Engineer: The target is the bacterial ribonuclease VapC, with this sequence: MLRAVIDTHALIWYLYGDSRLSLTARNFIEQVAEAGDQLAVSAITLAEMVYLGERERINPQTLERLIAEMASESTLLVEIPLNVAAVLTLKDVPRDIVPELPDRIITATAVSLKLPIITRDRKIQASAISVIW

The starting nanobody, numbered sequentially along its chain, is: QVQLQESGGGLVQPGGSLRLSCAASGLVLSFFVASWYRQAPGKERELVATTSSSGSSTQYADSVKGRFTISRDNAKNTVSLQMNSLKPEDTAVYYCNLDSDGLELGLDYWGQGTQVTVSS

Predicted complex (target, then binder):
């Protein structure tokens, strides 16, 4: 059962144990894993990891490792492709609140799925979505 | 919070065997290079064994080659060190280490250590 959409930085911080992931977000993710439920990872997050690896901001193998994790049986993380429903939902995510297109797409995916978003930016108040942080 | 908990240490006779285990929480093990280090009293901490994030590559200190085997179970978030043919010079505190090699992300993490004593 999908419980939330995780944004790119929160996902990376979770994978690497980085303390910038809030305790609230970490506890929620651990509860989802313990329940055998899942988190949605937008395909845009995967594209961002390609970009971050090319710029040497993260280990370029991070994406390969994530893909292997998502292919495992009983995985916590499930890829969600960018589809028409998410694209049409962009107009419910105002650009003046979420100016970067990748972040808008991830947020719109959460709105389209009627799921909360795990993100550090608590000022992101999409009209039909809650933030976990 | 990241926690590494070593276990499996103890007192053993020369020629004996021990299996150390390191349980990690607060991170995803497959994103880390895993190593065991040891430190004997009055000596510097030294690398014993290391295994790549997938477990496909391993390296060992010359002093333990053929006797020790590092392994990992990424699904259980655990790293192990099988120590056979133990010698008194293997007496040390053994530490689990996880290194993210994540460039601007992640850190290396250390456990508190487990004592291995090989009686002479």
């Amino acid at each position: 059962m999908l419980r939330a959409v995780i944004d790119t930085h929160a996902l990376i911080w979770y994978l690497y144990g980085d303390s910038r992931l809030s305790l609230t977000a970490r506890n929620f993710i651990e509860q989802v894993a313990e329940a055998g439920d899942q988190l949605a990872v937008s395909a845009i997050t995967l594209a961002e990891m390609v970009y971050l690896g090319e710029r040497e901001r993260i280990n370029p193998q991070t994406l390969e490792r994530l893909i292997a994790e998502m292919a495992s049986e009983s995985t916590l993380l499930v890829e969600i492709p960018l589809n028409v429903a998410a694209v049409l939902t962009l107009k419910d995510v105002p650009r003046d609140i979420v100016p970067e297109l990748p972040d808008r797409i991830i947020t719109a995916t959460a709105v389209s799925l009627k799921l909360p978003i795990i993100t550090r930016d608590r000022k992101i108040q999409a009209s039909a979505i809650s933030v976990i942080w | 919070q990241v926690q590494l908990q070593e276990s499996g240490g103890g007192l053993v006779q020369p020629g004996g065997s021990l299996r150390l285990s390191c349980a990690a929480s607060g991170l995803v093990l497959s994103f880390f290079v895993a190593s065991w280090y040891r430190q004997a009293p009055g000596k510097e901490r030294e690398l014993v064994a290391t295994t790549s994030s997938s477990g496909s590559s391993t390296q060992y200190a010359d002093s333990v080659k053929g006797r020790f085997t590092i392994s990992r179970d990424n699904a259980k978030n655990t790293v192990s060190l099988q120590m056979n043919s133990l010698k008194p010079e293997d007496t040390a505190v053994y530490y689990c280490n996880l290194d993210s090699d994540g460039l601007e992300l992640g850190l290396d993490y250390w456990g508190q250590g487990t004592q291995v004593t090989v009686s002479s």

Analyst: All structures and outcomes here are computed, with each predicted complex judged at its binding interface rather than measured.

Engineer: The first round is G26Y, in CDR1. How does it fare?

Analyst: It is predicted to be tolerated, ranking about level with the start. The backbone hydrogen bond to the target's R26 survives, and the new ring lies against target R26 and E30. Meanwhile, the binder's S100 and E104 lose their packing with target Y16 and R57, which may cancel the gain. We keep the starting design.

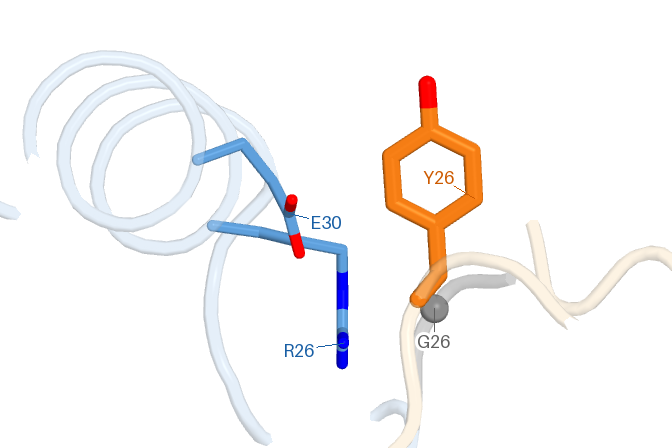
G26Y beside target R26 and E30, with the old residue in gray, the new side chain in orange and the target's residues in blue. Each close-up shows one of several predicted models, with close polar atoms joined by dashes; the text goes by what most predictions agree on, which may be fewer bonds.

Engineer: What about F32M, also in CDR1?

Analyst: The ranking hardly moves. Methionine rests against the target's Y16 as phenylalanine does, so this contact apparently doesn't require an aromatic ring. Elsewhere, binder S53 gains packing with target R65, while D101 and L103 in CDR3 give up some contact. F32 stays.

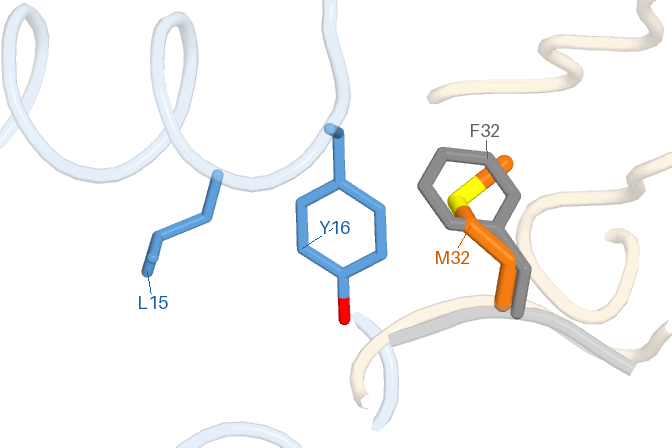
F32M with target L15 and Y16.

Engineer: And S100Y, in CDR3?

Analyst: That is predicted to be severely damaging. The small serine sits against the target's Y16, whereas the tyrosine variant can't be placed reliably on the target. There may be too little room for a ring, though that is only an inference. The replacement is dropped.

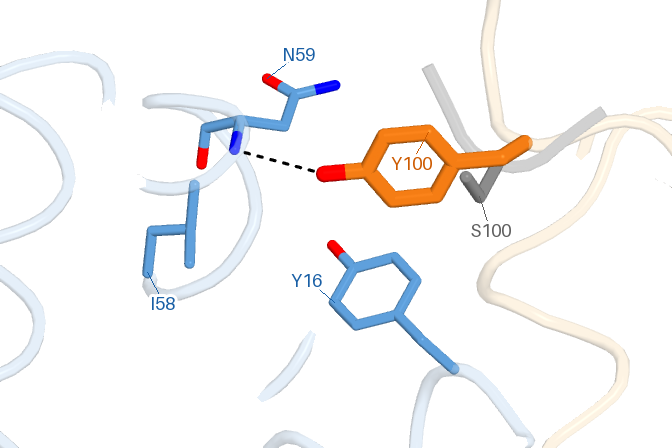
S100Y with target Y16, I58 and N59.

Engineer: What does Y109D do at the far end of CDR3?

Analyst: It ranks far worse than the start. The tyrosine hydrogen-bonds to the backbone of target Y16 and G17, and with aspartate the prediction settles on no dependable arrangement. A short, negatively charged side chain probably can't reach that backbone or donate a hydrogen bond to it. Y109 stays.

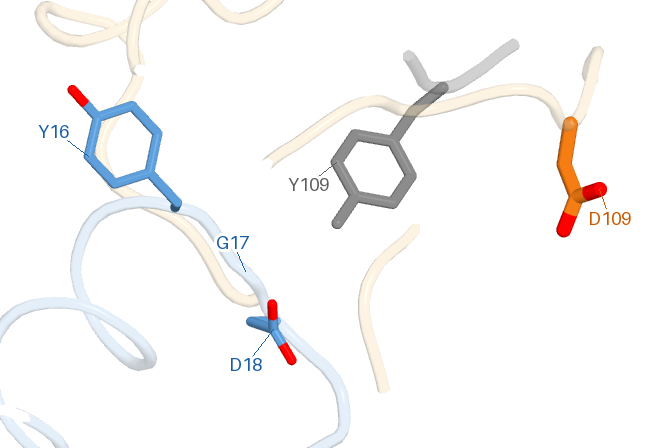
Y109D, with the variant laid onto the earlier design's pose, near target Y16, G17 and D18.

Engineer: Does G106N, within the same loop, change anything?

Analyst: It is computed to be neutral. The glycine only grazes target Y16 and D18, and the asparagine makes no lasting contact with the target. Binder L103 also slips off target N59. The added side chain seems to contribute little, and we continue without it.

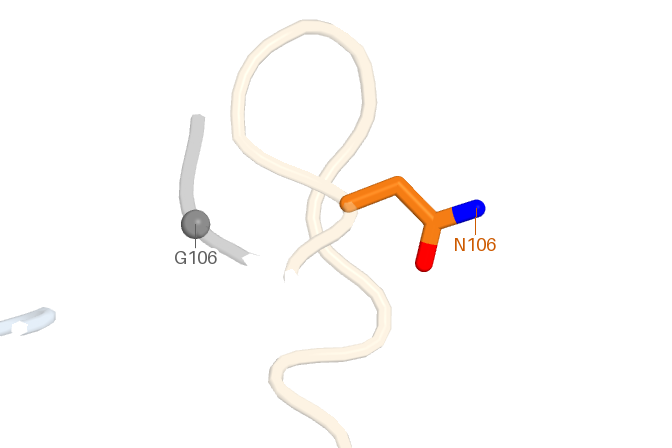
G106N, with the old binder laid onto the new pose and no target residue close enough to be drawn.

Engineer: How does Y109R compare with the start?

Analyst: It is inferior by the score, though less drastically than Y109D. Arginine keeps the hydrogen bond to the target's G17 backbone but loses the one to Y16. A long hydrogen-bond donor seems to do part of the job, while tyrosine's rigid ring may hold its donor in place better. We keep tyrosine.

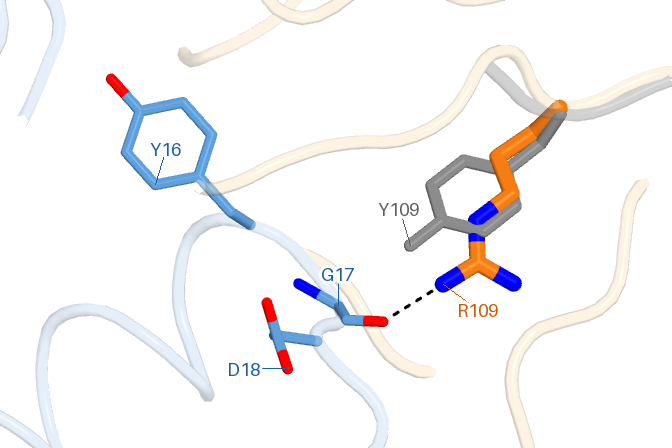
Y109R with target Y16, G17 and D18.

Engineer: Back in CDR1, what happens with V28M?

Analyst: The replacement is computed to be unfavorable. Valine nestles against target Y14, L15 and E69, and its backbone hydrogen-bonds to that of L15. With methionine, the binder's placement becomes uncertain, so its contacts can't be trusted. A compact, branched side chain may fit here better than a long, flexible one. V28 remains.

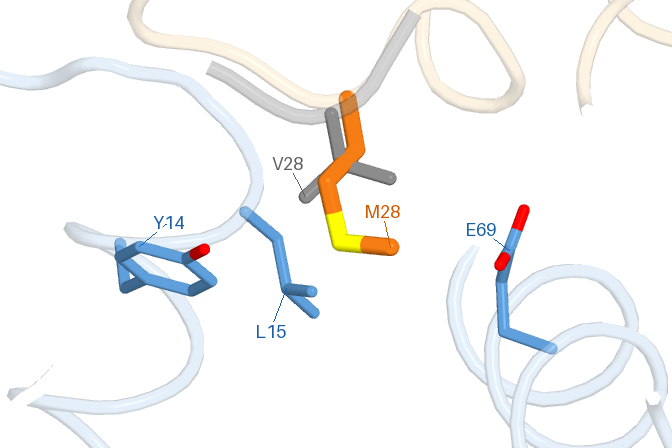
V28M with target Y14, L15 and E69.

Engineer: What about S53T, in CDR2?

Analyst: It is predicted to be tolerated, with no real gain. Serine hydrogen-bonds to the target's R65, while threonine merely brushes it. Losing that bond costs little, which suggests it is peripheral. The starting design is still the current lead.

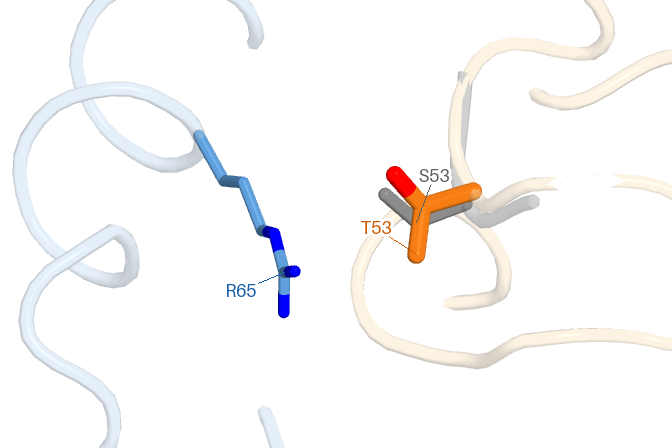
S53T with target R65.

Engineer: The next round is L105V, in CDR3. How does it rank?

Analyst: It ranks better. Leucine contacts the target's I12 and I58, and valine keeps both while adding Y16, although binder S100 loses its own packing with Y16. The shorter branched side chain plausibly seats more snugly in this hydrophobic patch. L105V becomes the current lead.

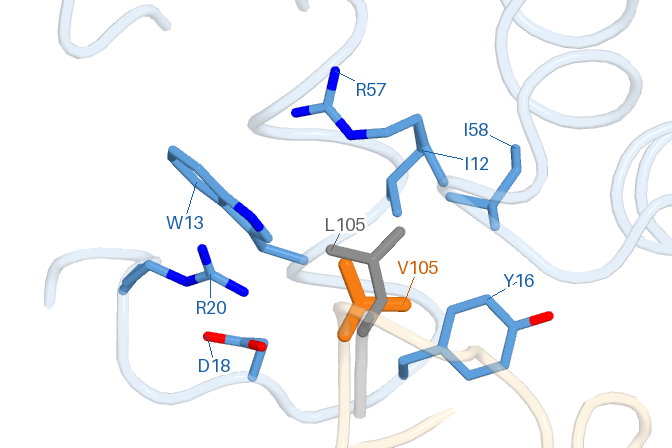
L105V with target I12, W13, Y16, D18, R20, R57 and I58.

Engineer: On that background, what does S30R do in CDR1?

Analyst: It is predicted to be advantageous. Serine offers a hydrogen bond to the target's E69. Arginine forms a salt bridge with that glutamate and lays its long side chain against target R65, A68 and E69. Binder S100 regains Y16, while D101 loses a hydrogen bond to target N59 and its salt bridge with R65. The charge pairing and wider contact with the helix seem to outweigh those losses. The current lead is now S30R/L105V.

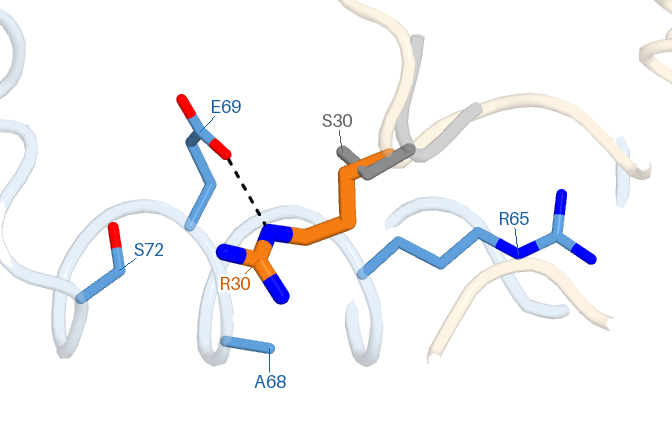
S30R with target R65, A68, E69 and S72.

Engineer: What if we add F32H?

Analyst: It comes out about even with the current lead. Histidine still leans on the target's Y16 and adds a hydrogen bond to its backbone. Other contacts reshuffle: binder D101 recovers its salt bridge with target R65, for example, but F31 loses a backbone hydrogen bond to R65 and S100 leaves Y16. These changes may balance, and F32 stays.

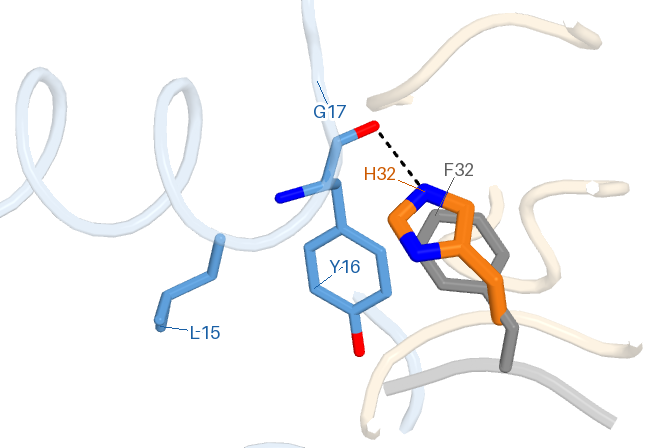
F32H with target L15, Y16 and G17.

Engineer: And G102D, in CDR3?

Analyst: That ranks worse. Glycine sits lightly beside target R57, I58 and N59, whereas aspartate presses against I58 and N59 and hydrogen-bonds to the N59 backbone. But binder E104 loses its backbone hydrogen bonds with target R20 and R57, and V105 loses I12. The local gain appears to unseat the rest of the loop, which may need glycine's flexibility. We keep G102.

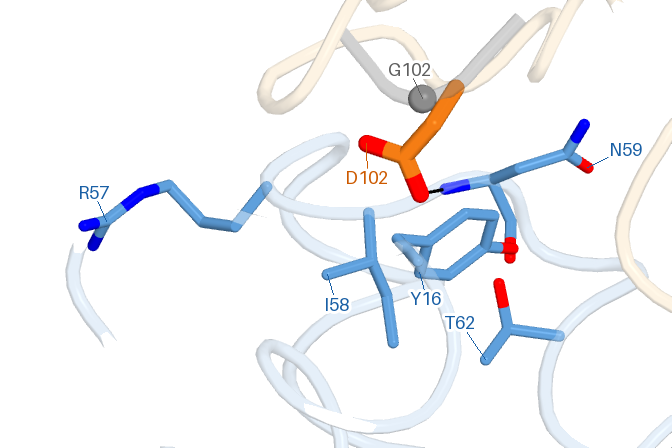
G102D with target Y16, R57, I58, N59 and T62.

Engineer: Further along that loop, how does L107G fare?

Analyst: It is superior by the score. Leucine has no consistent contact with the target, but glycine forms a backbone-to-backbone hydrogen bond with target Y16. Binder S100 also bonds to the Y16 backbone, and G102 to that of target N59, while V28 and F31 in CDR1 lose backbone bonds. Removing the side chain probably lets CDR3 settle closer to the target. The current lead becomes S30R/L105V/L107G.

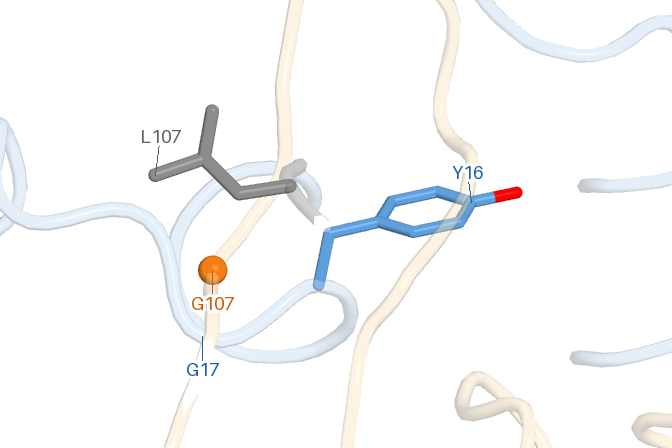
L107G with target Y16 and G17.

Engineer: What does V105I do from there?

Analyst: It is computed to be unfavorable. Valine now touches target I12, W13 and Y16, and isoleucine trades W13 for D18. Binder G102 loses its backbone bond with target N59, and E104 loses its backbone bond and packing with R57. Since valine also outranks leucine on the earlier background, one extra carbon seems too much for this spot. V105 stays.

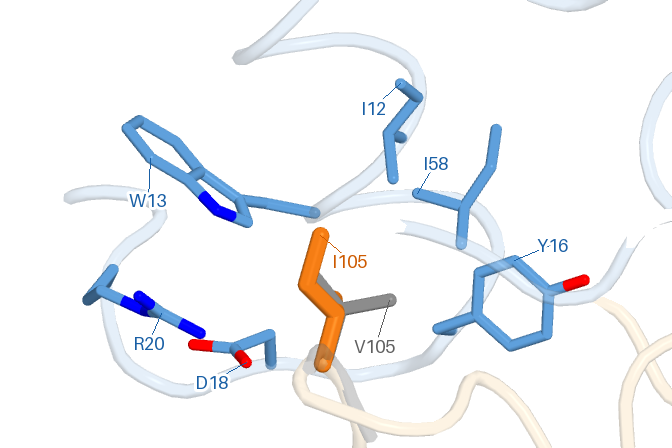
V105I with target I12, W13, Y16, D18, R20 and I58.

Engineer: How does F32H fare with L107G in place?

Analyst: It is again predicted to be tolerated, without improving the ranking. Histidine keeps the contact with target Y16 and adds the same bond to its backbone. Binder V28 regains its backbone bond with target L15, but S100 and G102 lose their bonds to Y16 and N59, and V105 leaves W13. It looks like another even trade, so the current lead keeps F32.

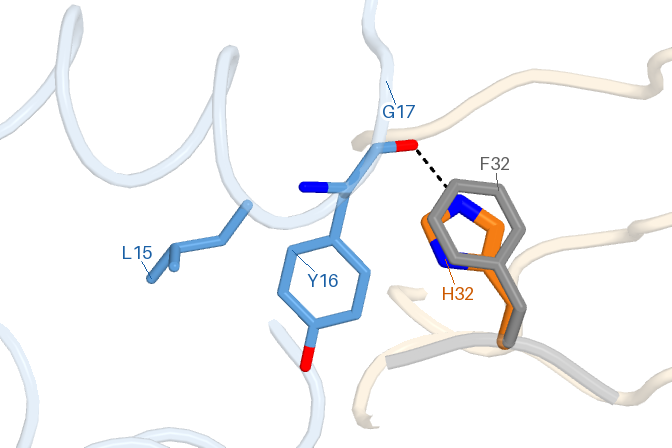
F32H on the L107G background, with target L15, Y16 and G17.

Engineer: What about R30F, in CDR1?

Analyst: It is predicted to be damaging. Phenylalanine touches only the target's R65, giving up arginine's contact with A68 and its salt bridge with E69. Binder F31 also loses target T62. An uncharged ring can't pair with glutamate, so bulk alone seems insufficient. We keep R30.

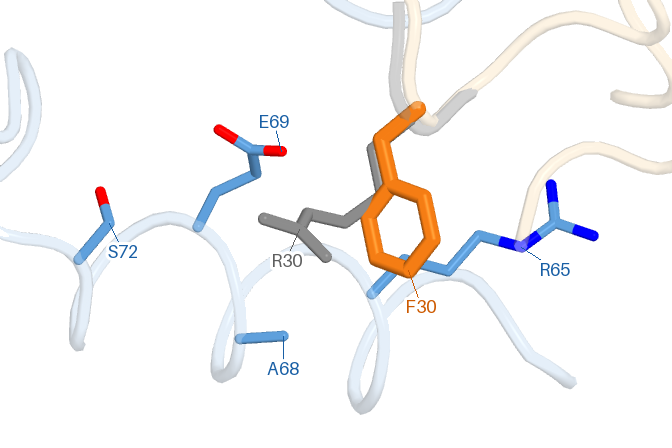
R30F with target R65, A68, E69 and S72.

Engineer: And R30I?

Analyst: It ranks worse than the current lead. Isoleucine likewise reaches only the target's R65. Binder D101 recovers its salt bridge with R65 and V105 gains target I58, but these apparently don't compensate. Both hydrophobic replacements abandon target E69, which supports the idea that arginine's charge and reach matter. R30 stays.

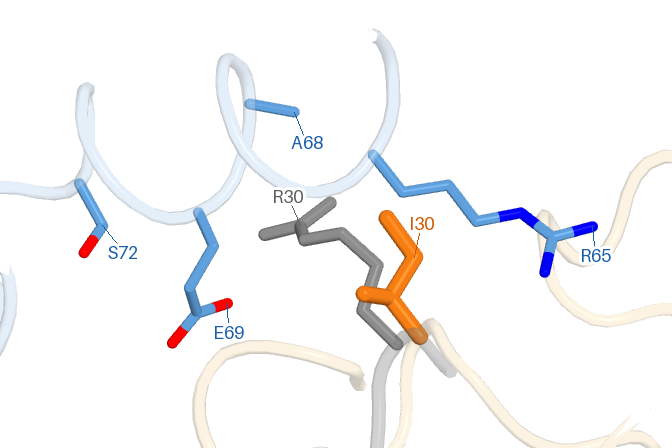
R30I with target R65, A68, E69 and S72.

Engineer: Which design comes out best overall?

Analyst: S30R/L105V/L107G, which ranks far better than the start and has a confidently predicted interface. Its sequence is: QVQLQESGGGLVQPGGSLRLSCAASGLVLRFFVASWYRQAPGKERELVATTSSSGSSTQYADSVKGRFTISRDNAKNTVSLQMNSLKPEDTAVYYCNLDSDGLEVGGDYWGQGTQVTVSS

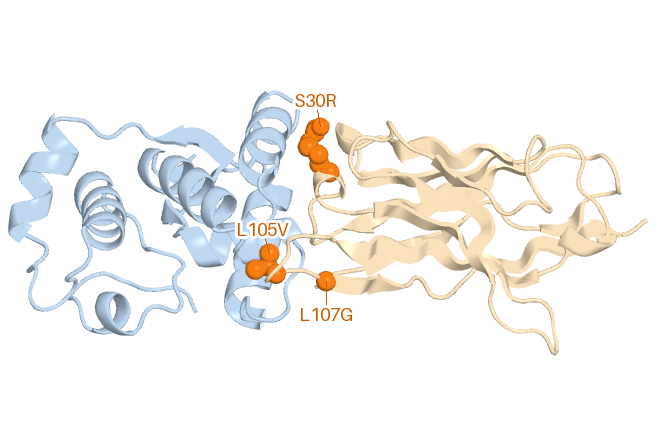
The whole final complex, with the target in pale blue, the binder in pale orange and the side chains that differ from the start as orange spheres.

Engineer: So what does this target want from a binder?

Analyst: The predictions favor an interface carried by CDR1 and CDR3, which meet around the target's Y16. In CDR1, they favor a compact valine at 28 against target Y14 and L15, and a long, positive side chain at 30 to pair with target E69. Binder F31 spans target L15, Y16, T62, R65 and L66, although no round tests its replacement.

In CDR3, they favor small residues that let the loop lie close: serine at 100, glycine at 102 and 107, and valine at 105 against target I12, W13 and Y16. Tyrosine at 109 is preferred beside the target's G17 backbone. Binder L103, against target E56, I58 and N59, and E104, salt-bridged to R57, complete the modelled grip but are also untested.

Binder positions 26, 32, 53 and 106 accept the replacements tried, without benefit. The predictions argue most strongly against tyrosine at 100 and aspartate at 109. They also disfavor methionine at 28, hydrophobic residues at 30, aspartate at 102, arginine at 109, and leucine or isoleucine at 105. An added contact appears worthwhile only when it doesn't cost the loop more elsewhere.